The starting design is a 93-residue helical minibinder aimed at a Coat F domain-containing protein from Carboxydocella. All structures and binding outcomes here come from computation, and none has been measured.

Target sequence: MPAKLNDQDLMQLLLSDHKASAQHMLMCVLECANDALRTDCQNILNKTLDHQKQIWQAMNQRGWYQVQAATVQELARVQNQINQATQQLQMQ

Starting design: SDDDEEREEILEEFLKIIKEVKEELEKAPDGKGGEIFKAFYLPFFDRIEKTAKGMSLDILEEFINIFNAEEFLEQFEPILKNKESLSAAFSFF

Modelled complex:
Amino acid sequence: MPAKLNDQDLMQLLLSDHKASAQHMLMCVLECANDALRTDCQNILNKTLDHQKQIWQAMNQRGWYQVQAATVQELARVQNQINQATQQLQMQ
Amino acid sequence: SDDDEEREEILEEFLKIIKEVKEELEKAPDGKGGEIFKAFYLPFFDRIEKTAKGMSLDILEEFINIFNAEEFLEQFEPILKNKESLSAAFSFF
């Protein structure tokens, strides 16, 4: 039986995992008081960002990058969420 | 086939390096910072292993070139060996 996930699915998982790793490592950098440790964490962050970009480029070259075509309803929903958040920031 | 054998050889070398990274992560100090670091990165590298095992030769070769696991190991070792700094790094909250 073939694997349930093909190469495209696996590369998408790697892309998502690297995005999460970058978010985690940014928090590590921001919480470091020690300059040497902060630099070490920042190096891992930079490498993670480089990997994410290269994974994305490899997917794009193959036509695998999933550009989700947003429907009119989805775009309207996102715009409404932004408008609500902006109004909440302006409320007393 | 020749592709299957080449894939297995490349995969074995990659998994060996990932095992070394996970072993260094297991050495992280037991305090708050070490626990947070292990809780995120051990599952992350488990997923890297599982993902690589499923890849065709062509994609595996490209992924291994992108994901330079030896450079990751070099970056993690200083952090994990600095137990006092790592414990203090996450005490702001």

The binder lays four helices against a mostly helical surface. Helix 2 follows the target from L10 to M25, and helix 3 meets the target's D7, M11 and H51 to W64. Helix 4 covers the target's L37 to H51, while helix 5 reaches its C28 to L37. Each mutant is compared with the parent sequence, meaning the best design so far.

## Mutant 1: F40→I and S85→L

F40, in binder helix 2, packs against the target's A20, S21 and H24, while S85, in helix 5, only grazes the target's N34 and L37. Together, the substitutions leave predicted binding about where it was, and neither is kept. I40 retains only the target's H24, and L85 rests on its N34. A loss at one site could be masking a gain at the other.

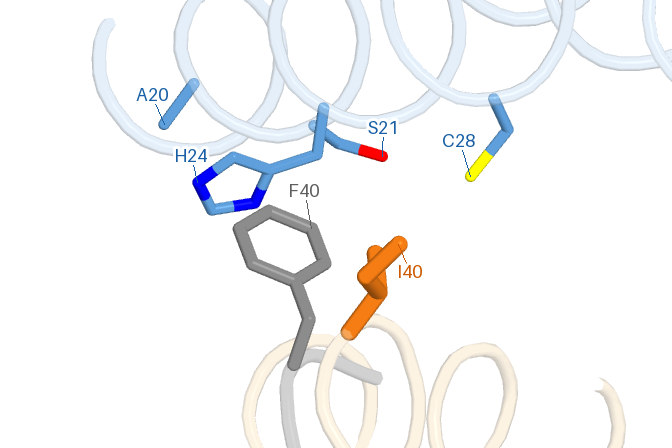
F40→I beside the target's A20, S21, H24 and C28, with the old side chain gray, the new one orange and target residues blue. These views use one predicted model apiece and draw its polar contacts as dashes; the text counts only contacts that most of the models share.

## Mutant 2: I59→F

I59, in binder helix 3, nestles among the target's D7, M11, R62 and W64. The mutant is predicted to bind more loosely than the parent sequence and is dropped. F59 holds on to the target's D7 and M11 but loses R62 and W64. A broad, flat ring probably fits this spot less well than compact, branched isoleucine.

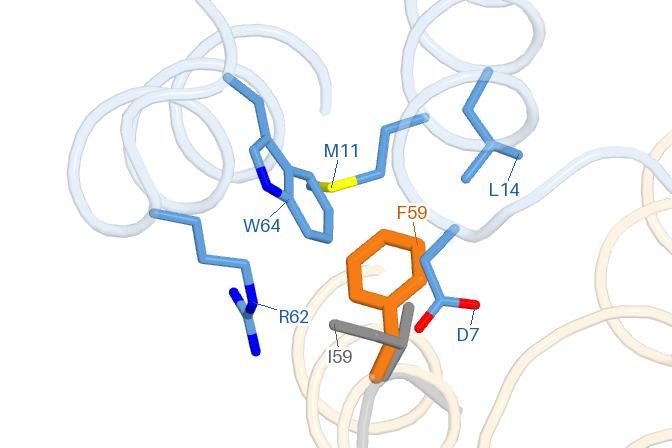
I59→F with the target's D7, M11, L14, R62 and W64.

## Mutant 3: I59→K and F90→W

This mutant replaces I59 again, along with F90, which lies in binder helix 5 against the target's C28. Carrying both, the binder is severely impaired in predicted binding, and the pair is discarded. No reliable pose emerges, so there are no new contacts to read. Lysine may be unwelcome beside the target's M11 and positively charged R62, or tryptophan may be too bulky.

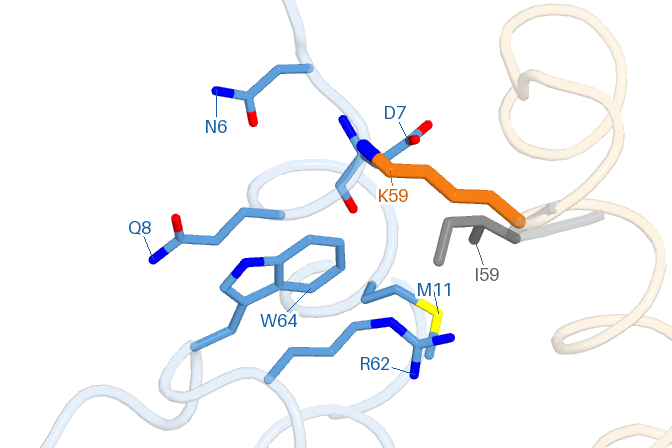
I59→K, with the mutant laid onto the earlier design's pose, near the target's N6, D7, Q8, M11, R62 and W64.

## Mutant 4: F44→Q and F67→L

F44, in binder helix 2, lies against the target's D17 and S21, and F67, in the loop after helix 3, against the target's H18 and H51. The modelled mutant binds more loosely, so the parent sequence stays. Q44 hydrogen-bonds to the target's S21, while the binder's Y41 loses its own bond there. L67 keeps only a backbone hydrogen bond to the target's H51. Lost aromatic packing is a plausible cause, though this pair cannot show which ring matters.

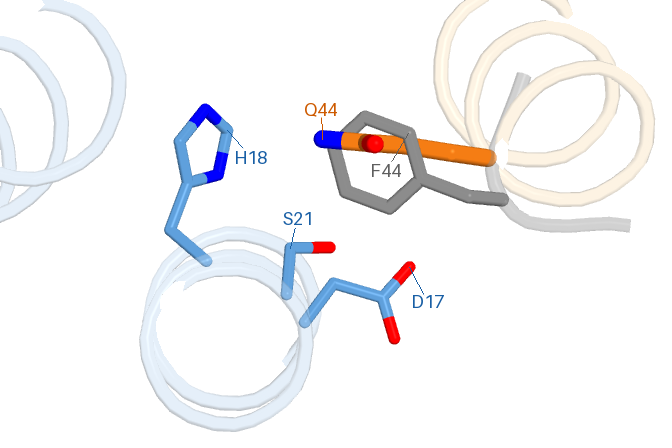
F44→Q with the target's D17, H18 and S21.

## Mutant 5: F92→Y

F92, near the end of binder helix 5, leans on the target's E31. Predicted binding under F92→Y is preserved, and the substitution is not adopted. Y92 leans on the same glutamate, and its added hydroxyl appears to find no useful partner.

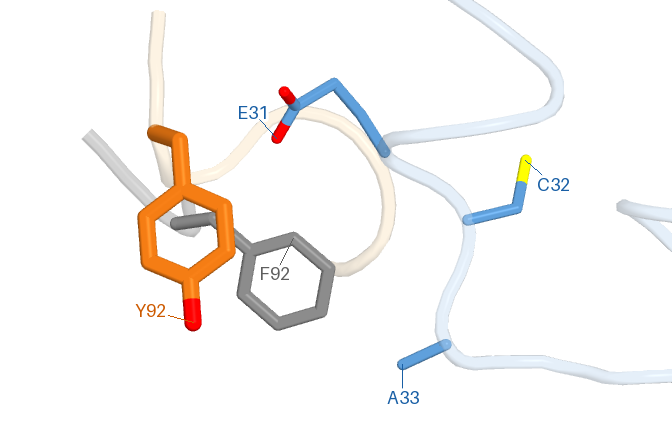
F92→Y with the target's E31, C32 and A33.

## Mutant 6: D58→A

D58, in binder helix 3, forms a salt bridge with the target's R62. On this prediction, D58→A would make binding little different, and the parent sequence stands. A58 has no lasting contact with the target. The bridge may be dispensable because the binder's E62 also pairs with that arginine.

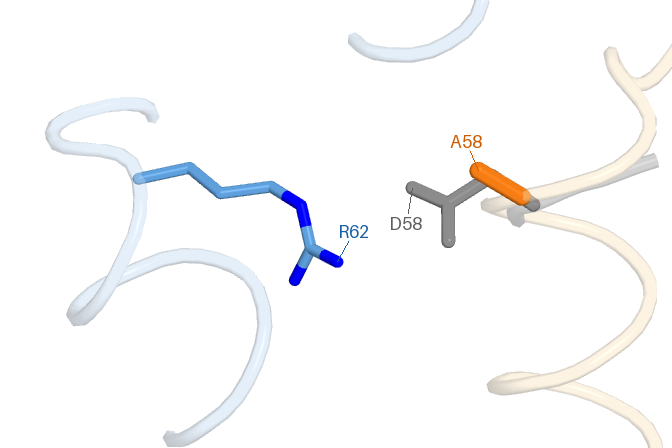
D58→A with the target's R62.

## Mutant 7: I59→Y and L86→H

I59 packs among the target's D7, M11, R62 and W64, whereas L86, in binder helix 5, merely brushes the target's L37. The substitutions shift predicted binding unfavorably and are set aside. Y59 loses the target's M11, and H86 makes no consistent contact. As with phenylalanine, a ring at 59 keeps only part of isoleucine's packing, although H86 may share the blame.

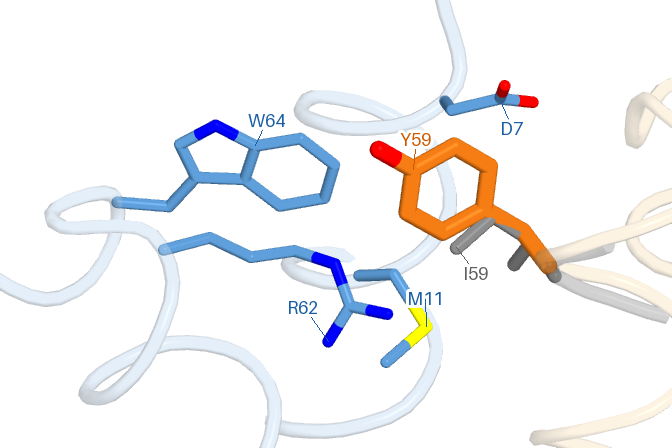
I59→Y with the target's D7, M11, R62 and W64.

## Mutant 8: F67→A and I79→L

The binder's F67 touches the target's H18 and H51, and I79, in helix 4, sits against the target's L37, D40, C41 and I44. This mutant is predicted to be on par with the parent sequence, which is retained. A67 scarcely reaches the target's H51, and L79 keeps only its L37 and D40. The lost packing apparently contributes little.

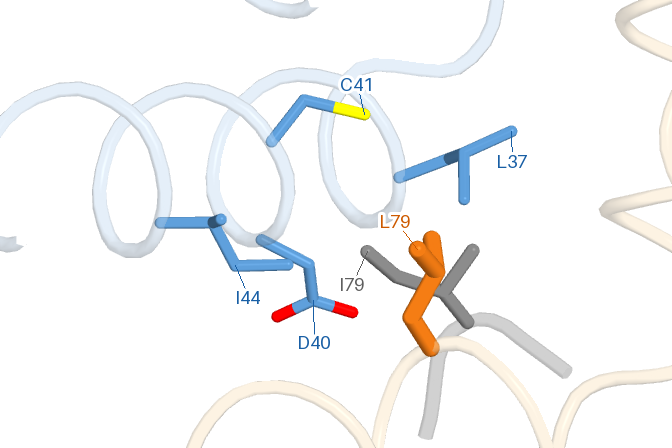
I79→L with the target's L37, D40, C41 and I44.

## Mutant 9: F93→Y

F93, the binder's last residue, rests on the target's E31. Carrying F93→Y, the binder is essentially unchanged in predicted binding, and the substitution is left behind. Y93 has no stable target contact. Chain ends are often mobile, which may explain the indifference.

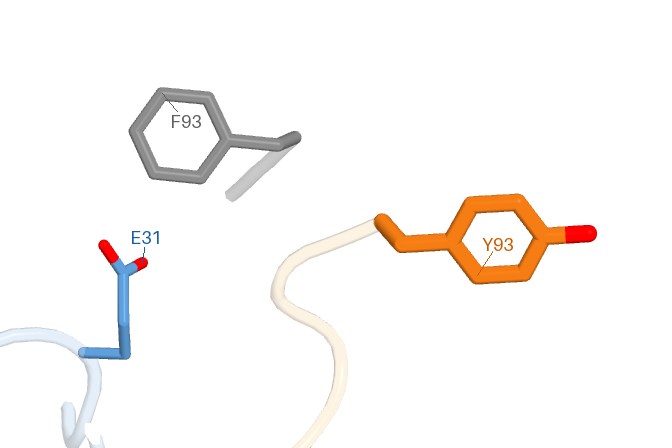
F93→Y with the target's E31.

## Mutant 10: F67→G

Glycine removes the binder loop side chain that touches the target's H18 and H51. The mutant is expected to bind much like the parent sequence, so F67 stays. G67 makes no steady contact, while the binder's E62 picks up the target's A58. Since this ring seems expendable, F44→Q becomes the likelier cause of mutant 4's decline.

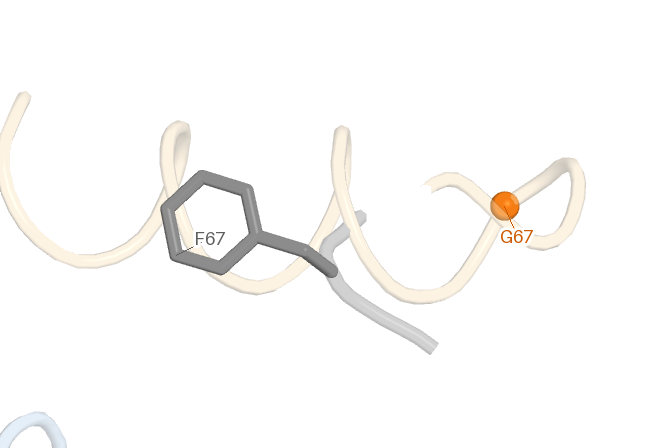
F67→G, with the old binder laid onto the new pose and no target residue close enough to draw.

## Mutant 11: F40→H

Histidine replaces the binder phenylalanine lying against the target's A20, S21 and H24. Predicted binding under F40→H is improved, and this mutant becomes the parent sequence. H40 still packs on the target's S21 and H24 and now hydrogen-bonds to S21, while the binder's Y41 gives up that bond and its contact with H24. Elsewhere, the binder's F44, Q75 and P78 gain the target's H18, K47 and D40, respectively. Histidine probably suits this partly polar patch because it offers both a flat ring and hydrogen-bonding nitrogens.

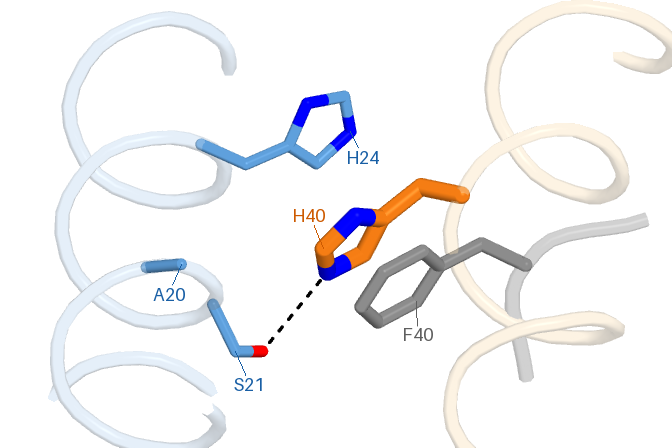
F40→H with the target's A20, S21 and H24.

## Mutant 12: H40→I and F92→Y

The binder's H40 bonds to the target's S21 and packs against S21 and H24, while F92 sits by the target's E31. On this prediction, the pair would make binding much weaker, and it is rejected. I40 touches only the target's H24, Y92 loses steady contact, and the binder's E71 and Q75 stop packing on the target's K47. F92→Y alone was neutral earlier, so losing histidine is the likelier cause.

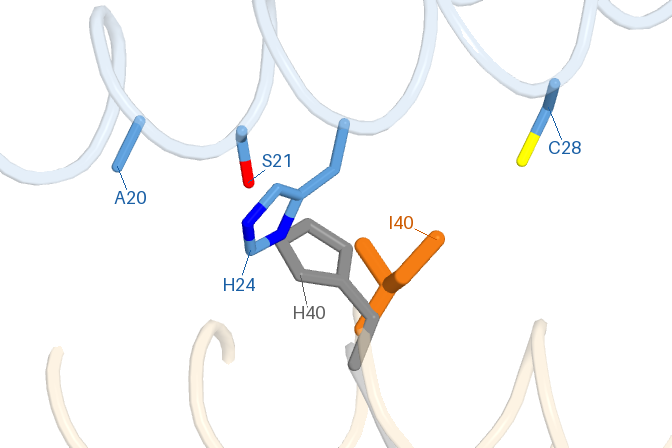
H40→I with the target's A20, S21, H24 and C28.

## Mutant 13: Q75→L and S85→L

Q75, in binder helix 4, packs against the target's I44 and K47. In the current parent sequence, S85 touches and hydrogen-bonds to the target's N34. The substitutions shift predicted binding favorably, and both join H40 in the new parent sequence. L75 adds the target's N43 to the old contacts, L85 packs on N34 without the bond, and the binder's F37 gains the target's I44. Leucine plausibly suits that isoleucine and the hydrocarbon stem of the target's K47, but neither substitution is tested alone, so the credit belongs to the pair.

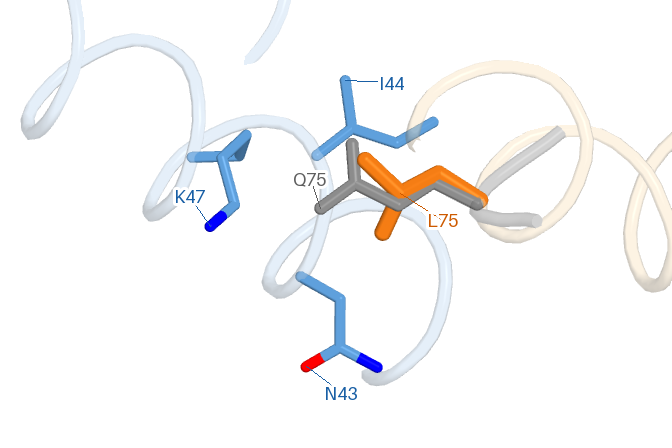
Q75→L with the target's N43, I44 and K47.

## Mutant 14: N82→R

N82, in the binder loop between helices 4 and 5, has no regular contact with the target. The mutant is predicted to roughly match the parent sequence and is not carried forward. R82 reaches the target's A36 and L37 and forms a salt bridge with its D40. The cost of stripping water from charges and fixing a flexible side chain may cancel the benefit.

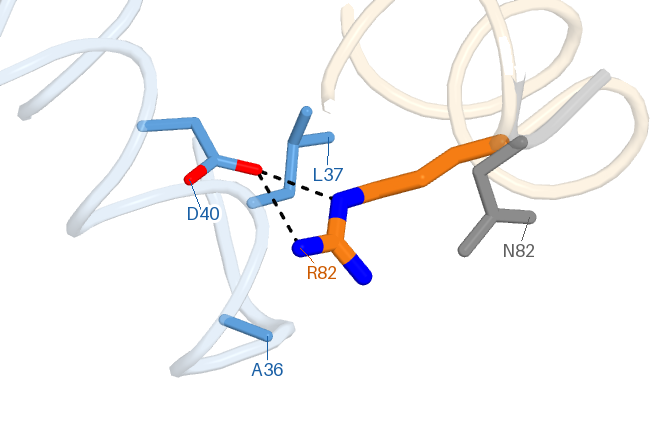
N82→R with the target's A36, L37 and D40.

## Mutant 15: H40→I and Y41→F

In binder helix 2, H40 engages the target's S21 and H24, and Y41 rests on the target's M25. Carrying both substitutions, the binder is impaired in predicted binding, so neither is kept. I40 touches the target's H24 and M25, and F41 its M25 and I44. The added nonpolar contact seemingly cannot replace histidine's ring and bond to the target's S21, though Y41→F may also contribute.

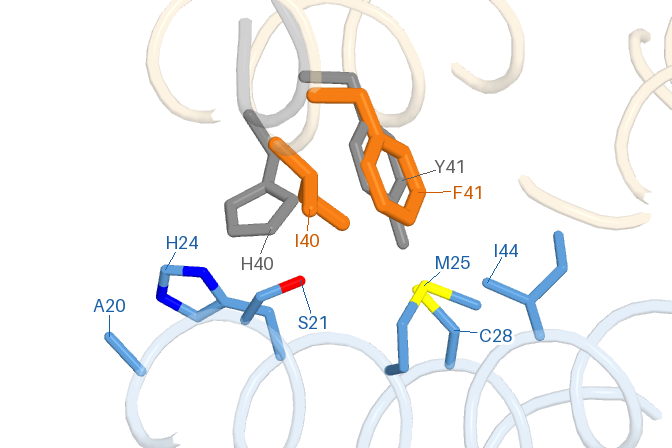
H40→I and Y41→F with the target's A20, S21, H24, M25, C28 and I44.

## Mutant 16: F92→Y

In the current parent sequence, the binder's F92 only just reaches the target's E31. The mutant is expected to bind about as well as the parent sequence, which stays. Y92 packs against that glutamate, but this peripheral contact again seems to count for little.

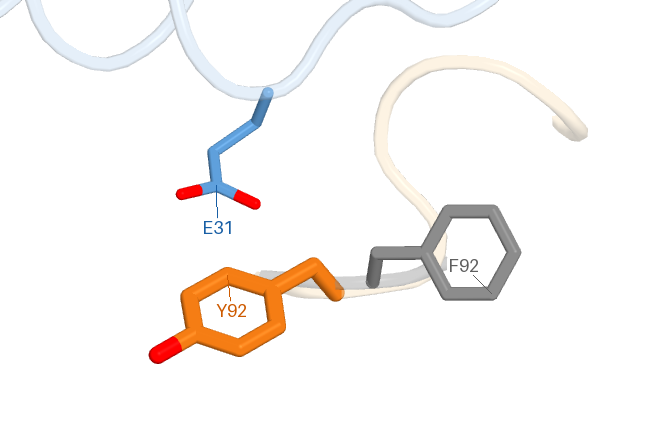
F92→Y with the target's E31.

## The resulting design

The best design overall is mutant 13, which carries F40→H, Q75→L and S85→L. It is predicted to bind far better than the starting design, with a confidently modelled interface.

Final design: SDDDEEREEILEEFLKIIKEVKEELEKAPDGKGGEIFKAHYLPFFDRIEKTAKGMSLDILEEFINIFNAEEFLELFEPILKNKELLSAAFSFF

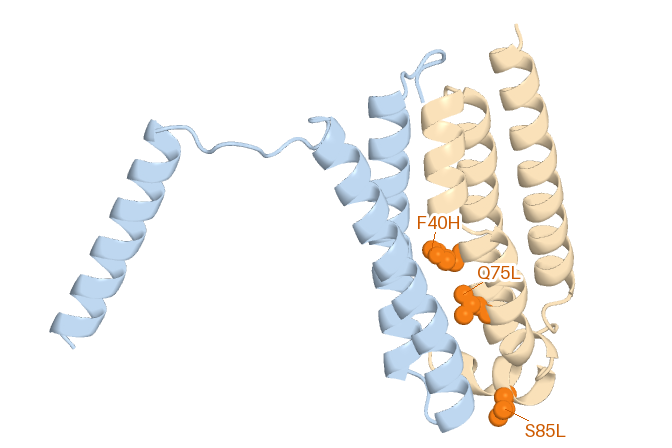
The whole final complex, with the target pale blue, the binder pale orange and the side chains that differ from the start as orange spheres.

## What this target wants

The predictions favor histidine at binder position 40, where it can both pack and hydrogen-bond at the target's S21 and H24. They favor compact, branched isoleucine at 59, against the target's M11, R62 and W64, and probably phenylalanine at 44, over the target's D17, H18 and S21. Leucines at 75 and 85, facing the target's I44 and N34, are favored as a pair. The binder's R47 and E71 pair with the target's D17 and K47, but their worth is untested.

The substitutions tried at binder positions 58, 67, 79, 82, 92 and 93 make little predicted difference, even when a salt bridge is gained or lost. The predictions argue against aromatic rings at 59, against trading H40 for isoleucine, and against combining lysine at 59 with tryptophan at 90.